Engineer: The target is a GIY-YIG domain-containing protein from Bacillota: MRNTNSSLKWLHKKTNIFLDERIEDTNHPIRGIYGIFIKDENKKDKNERCVYVGRSKSIYGRMFESNKGHVAMMREKKHFIPELNEASDDENIKVFIKILEEVRLEFDNYYKDMQRLASAEIYYINKYQSINQCLNQVPEGTNTTKEDWESMKYKNYNQ

The starting design is a 92-residue minibinder: MTKEEKIQLLKELFSLVIRFINLDVDNFPEEPKETRKQVKNKVEEVAKEMKEDKEFTDKLQKIITDDINMKEMAKIGQLVYRKIKKFKKELQ

Where do they meet?

Analyst: Every structure and outcome here is computed, and nothing is measured. Binder helices 1 and 4 surround target F80 with F14, I18, I21, A74 and Q78. Binder Y81 covers target I81, P82 and E83, while binder K11 and K88 reach the target loop around L135. Binder N22 hydrogen-bonds to target Y52 and R62.

Engineer: How does the first trial, I21L with A74I, fare?

Analyst: It ranks far worse, so the start remains the incumbent, the best design so far. Both positions still touch target F80. L21 adds a backbone hydrogen bond to target K68 and I74 reaches target M73, but binder Q78 loses its backbone bond to F80. The bulkier isoleucine may push helix 4 off that loop.

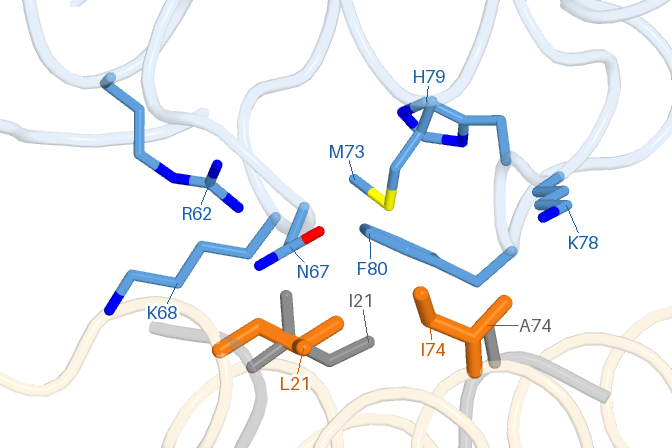
I21L and A74I near target K68, M73 and F80, with old side chains gray, new ones orange and target residues blue. Dashes in these pictures mark polar contacts in a single prediction; some don't hold up in repeat predictions, and the text doesn't count them.

Engineer: What about G77E and Y81F in helix 4?

Analyst: Predicted affinity falls steeply, and the binder has no reliable placement. Phenylalanine lacks the hydroxyl that bonds to target E83, while glutamate puts bulk and charge where glycine grazes target F80. Either could be responsible.

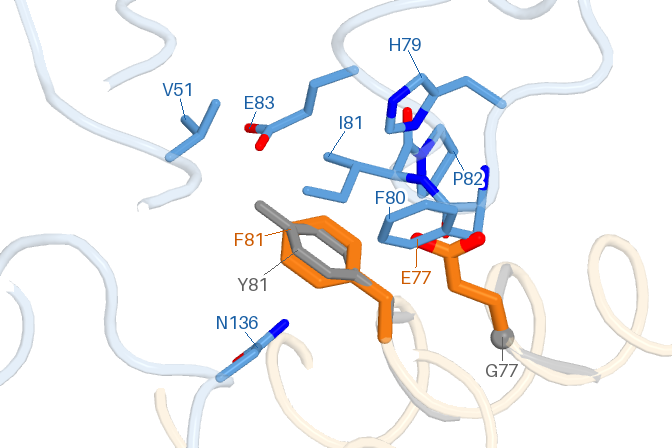
Y81F and G77E laid onto the incumbent's pose, near target F80 and E83.

Engineer: And M70F with K88R, in the same helix?

Analyst: The pair ranks better and becomes the incumbent. F70 keeps methionine's contact with target K68 and adds N67. R88 still rests against target L135, now hydrogen-bonding to its backbone and to N136. Arginine's several donors plausibly suit this loop, though the substitutions cannot be credited separately.

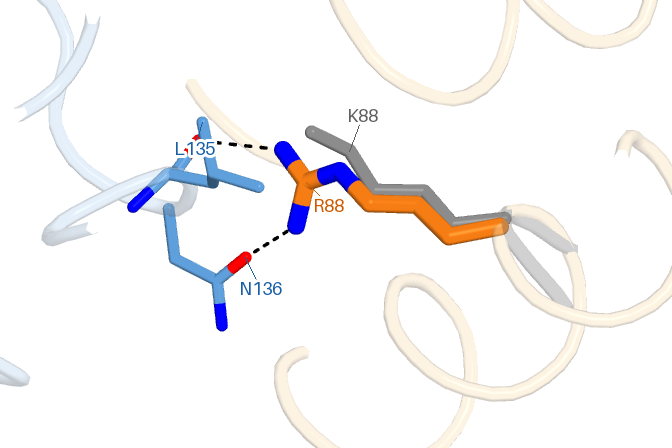
K88R beside target L135 and N136.

Engineer: What do S15R and V25F do in helix 1?

Analyst: They are predicted to strengthen binding, and both carry forward. Serine only brushes target V138 and E140, whereas R15 lies against both and forms a salt bridge to E140, as binder R19 now does too. F25 makes marginal contact with target K68, where valine has no lasting partner. Charge pairing looks the likelier contributor.

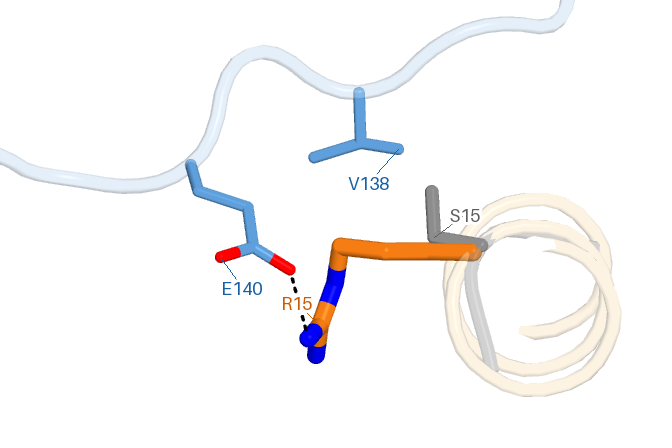
S15R beside target V138 and E140.

Engineer: How about F14W, I18V and N22E in helix 1, plus P29K in the following loop?

Analyst: Predicted affinity rises, making this the incumbent. The larger W14 ring adds target I81 to its contacts with F80 and N136, while the smaller V18 retains target Y52 and F80. E22 turns a hydrogen bond with target R62 into a salt bridge and also bonds to Y52. Position 29 has no steady partner either way. Nearby, binder D24 pairs with target K68 and binder F25 settles onto target G61 and R62, although backbone bonds to K68 disappear. The gain may be shared among these changes.

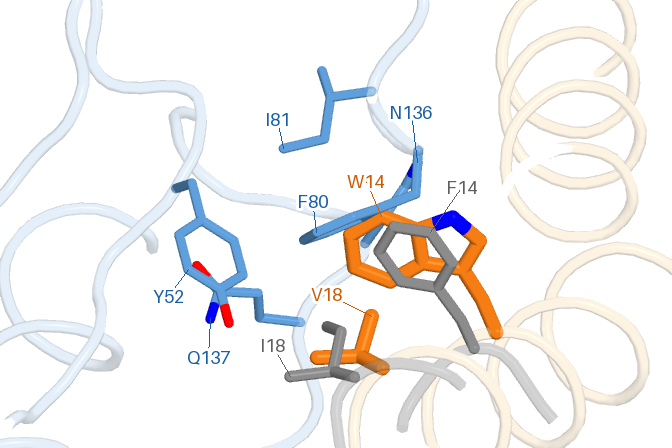
F14W and I18V near target Y52, F80, I81 and N136.

Engineer: What happens with Y81L and I84V?

Analyst: The ranking is about level, and the incumbent stays. L81 keeps target I81, P82 and N136 but loses E83, as does binder K85. V84 draws back from target N136. This suggests the bonds to E83 are dispensable while the nonpolar contact survives.

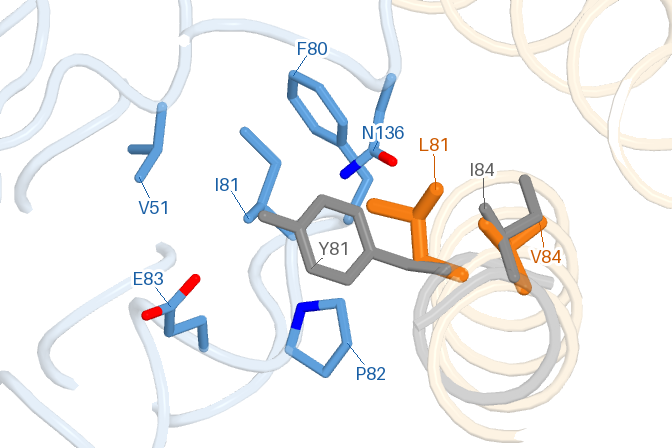
Y81L and I84V near target I81, P82, E83 and N136.

Engineer: And F25Y, F70Y, Q78M and R88Y together?

Analyst: The calculation strongly disfavors them. Y25 and Y70 gain hydrogen bonds to target E65 and N67 but lose G69 and M73, respectively. M78 cannot make glutamine's bond to the target H79 backbone, and Y88 drops arginine's bonds to target L135 and N136. The new bonds apparently fail to repay those losses.

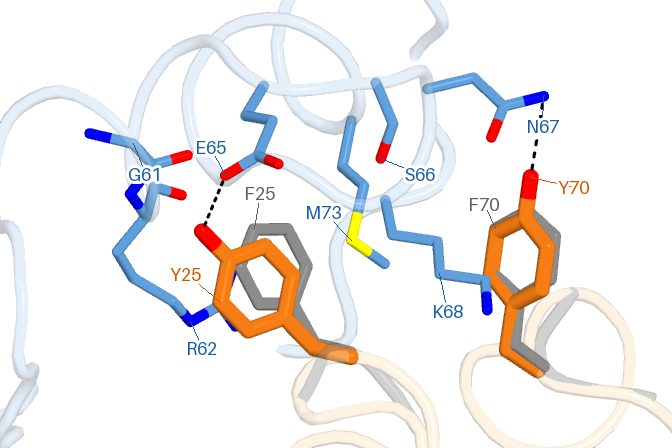
F25Y and F70Y near target E65, N67, K68 and M73.

Engineer: Where does V18F with Y81I rank?

Analyst: Far worse, with no dependable bound arrangement. V18 sits against target Y52 and F80, where a ring may not fit, and branched isoleucine may cover target P82 poorly compared with tyrosine or leucine. Both ideas are conjecture.

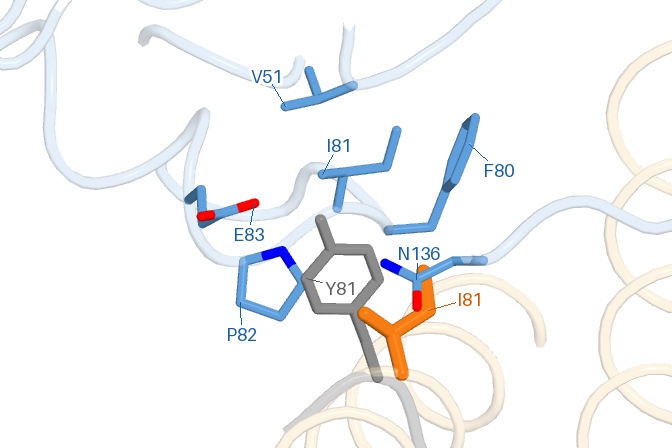
Y81I near target I81, P82, E83 and N136.

Engineer: What follows from D24N and R82K?

Analyst: Predicted affinity is much lower, and the docking becomes uncertain. Asparagine removes the charge that pairs with target K68, and lysine replaces the arginine lying against target P82. Those contacts alone hardly explain so large a drop.

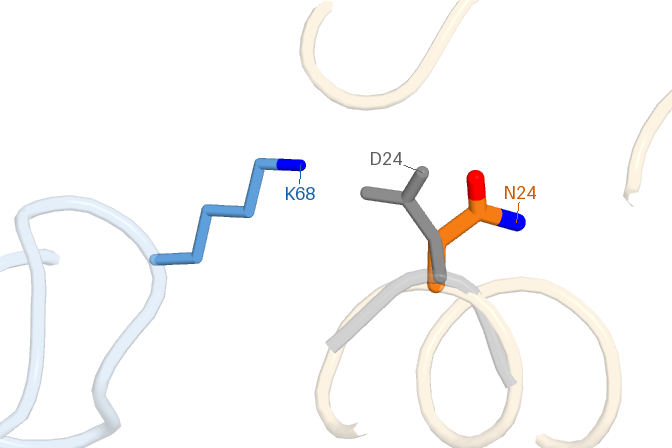
D24N laid onto the incumbent's pose, beside target K68.

Engineer: How do F25W and Q78V compare?

Analyst: They are predicted to weaken binding greatly, and the binder shifts. F25 lies across target G61, R62, K68 and G69, but tryptophan holds none of them, perhaps being too large. V78 retains target F80 and P82 but has no amide to bond to the H79 backbone.

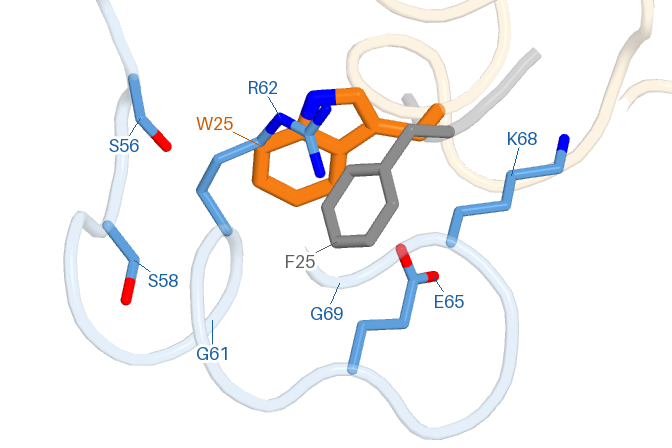
F25W near target G61, R62, K68 and G69.

Engineer: What about A74L with G77D?

Analyst: This trial ranks far worse and yields no trustworthy complex. The alanine and glycine face target F80 from helix 4, so enlarging them probably crowds the ring, and aspartate may also bury a charge.

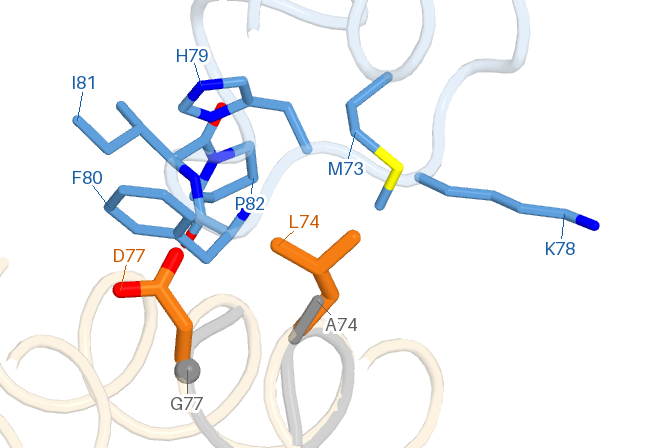
A74L and G77D laid onto the incumbent's pose, near target M73, H79 and F80.

Engineer: And E22D with D24S?

Analyst: Predicted affinity falls sharply. S24 loses the salt bridge to target K68. The shorter D22 keeps target Y52 and R62 but lies near the like charge of target E121. The binder shifts, and its A74 leaves target F80. Both reach and charge may help hold this end of helix 1 in place.

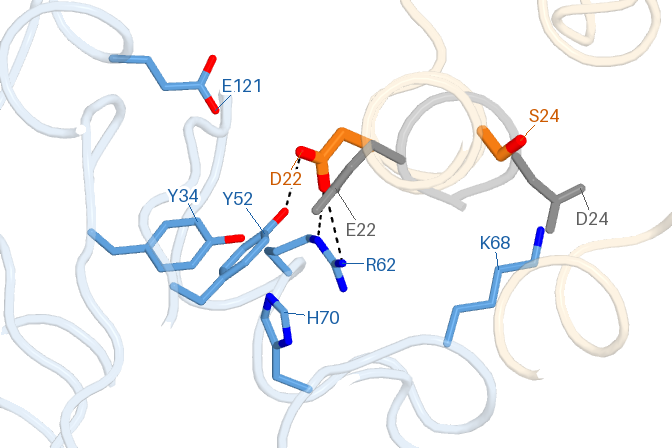
E22D and D24S near target Y52, R62, K68 and E121.

Engineer: What comes of K11W, W14F, I21Q and R88S?

Analyst: They are heavily disfavored by the calculation, which cannot settle on a placement. In the incumbent, K11 and R88 both bond to the target L135 backbone, while W14 and I21 flank target F80. Replacing both long donors and making position 21 polar may loosen two patches at once.

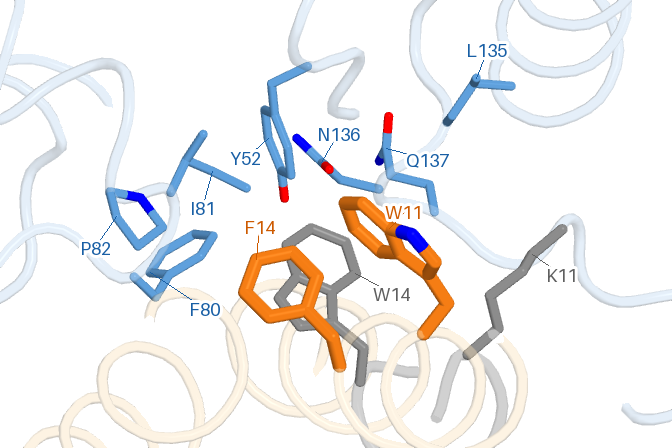
W14F and K11W near target F80, L135 and N136.

Engineer: How does W14F fare alongside V17A, E22R and K85E?

Analyst: Predicted affinity is essentially unchanged, so the incumbent stands. F14 keeps only target F80, and position 17 has no regular contact before or after. R22 leaves target Y52 and R62 for E140, despite nearby target R55, while binder R15 loses its bridge there. E85 trades a bridge to target E83 for a hydrogen bond to N136. New partners may offset the lost ones.

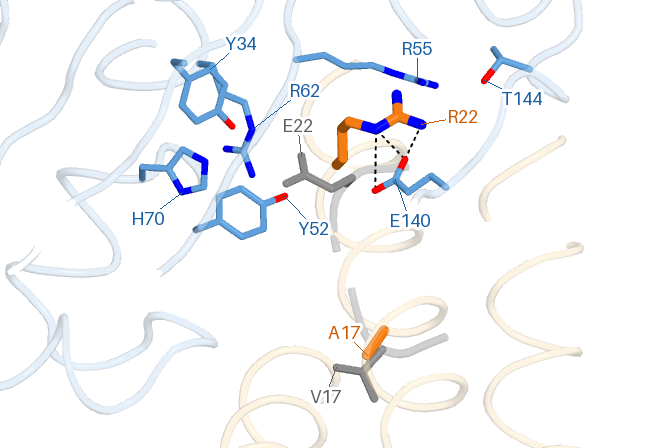
E22R and V17A near target Y52, R55, R62 and E140.

Engineer: What of K11R, R19K, F25H and Y81Q?

Analyst: That combination ranks worse. R11 adds a bond to the target Q137 backbone, but K19 loses target E140 and H25 loses target G61 and G69. Q81 bonds to target N136 while giving up I81 and E83. Reduced nonpolar coverage may outweigh the added hydrogen bonds.

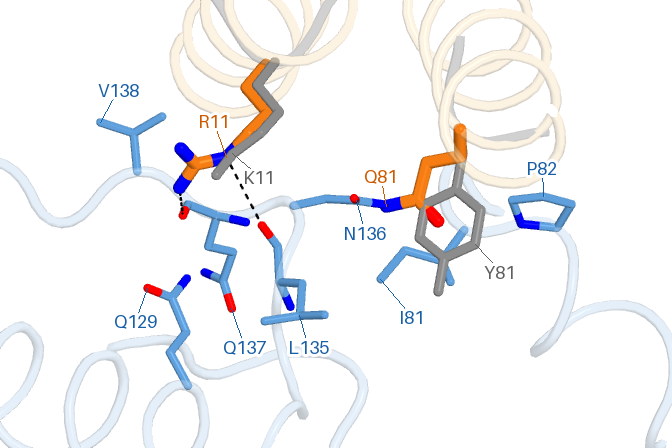
Y81Q and K11R near target I81, P82, N136 and Q137.

Engineer: And R19Y with F70E?

Analyst: Predicted affinity is lower. Y19 gives up the salt bridge to target E140. E70 gains one with target K68 but loses M73, and binder F25 slips off target G61. Since K68 already pairs with binder D24, another acid may add little.

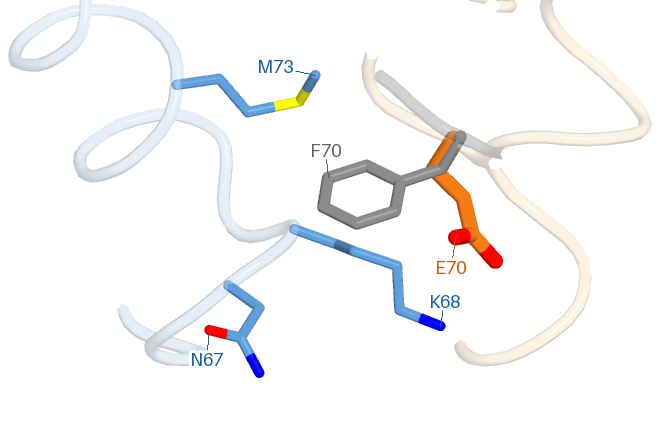
F70E beside target N67, K68 and M73.

Engineer: What does D24F with A74L give?

Analyst: A far worse rank, without a credible docked structure. Phenylalanine cannot replace aspartate's charge pairing with target K68, and leucine again may crowd target F80. The trial does not separate the two.

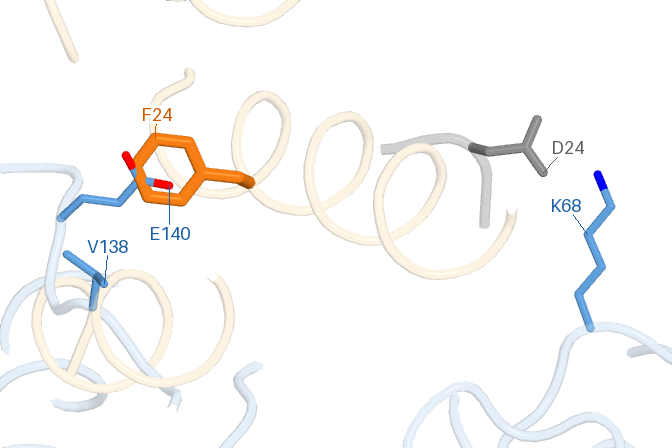
D24F laid onto the incumbent's pose, with target K68, V138 and E140.

Engineer: How about F25Q, A74I, K85M and R88K?

Analyst: These are predicted to weaken binding substantially. Q25 bonds to target S66 but loses G61 and G69. I74 adds target M73, M85 exchanges the bridge to target E83 for contact with L135, and K88 loses arginine's bonds to target L135 and N136. Lost anchoring and crowding could both contribute.

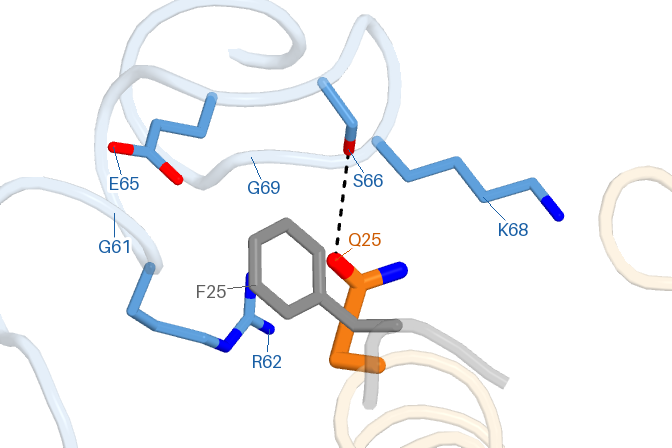
F25Q near target G61, R62, S66, K68 and G69.

Engineer: Which design is best overall?

Analyst: The one carrying F14W, S15R, I18V, N22E, V25F, P29K, M70F and K88R. It ranks far better than the start, with a confidently predicted interface: MTKEEKIQLLKELWRLVVRFIELDFDNFKEEPKETRKQVKNKVEEVAKEMKEDKEFTDKLQKIITDDINFKEMAKIGQLVYRKIKKFRKELQ

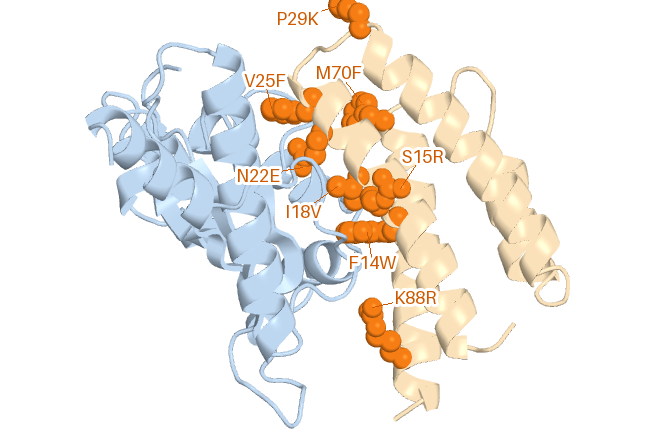
The final complex, with the target pale blue, the binder pale orange and side chains that differ from the start as orange spheres.

Engineer: What does this target want from a binder?

Analyst: The substitutions all come in groups, so each preference is an inference. The predictions favor a nonpolar cradle for target F80, made of an aromatic at binder position 14 and aliphatic side chains at 18 and 21, with small residues at 74 and 77. They also favor phenylalanine at binder 25 and 70, around target K68, and tyrosine or leucine at binder 81.

At the rim, they favor binder K11 and R88 bonding to the target L135 backbone, and binder Q78 to that of target H79. Binder arginines 15 and 19 complement target E140, and binder D24 pairs with target K68. Binder E22 suits target Y52 and R62, although a variant with arginine there finds another partner and ranks similarly.

The calculation disfavors designs that enlarge binder 74 or 77, remove the charge at 24, or replace F25, Q78 or R88, even when new contacts appear.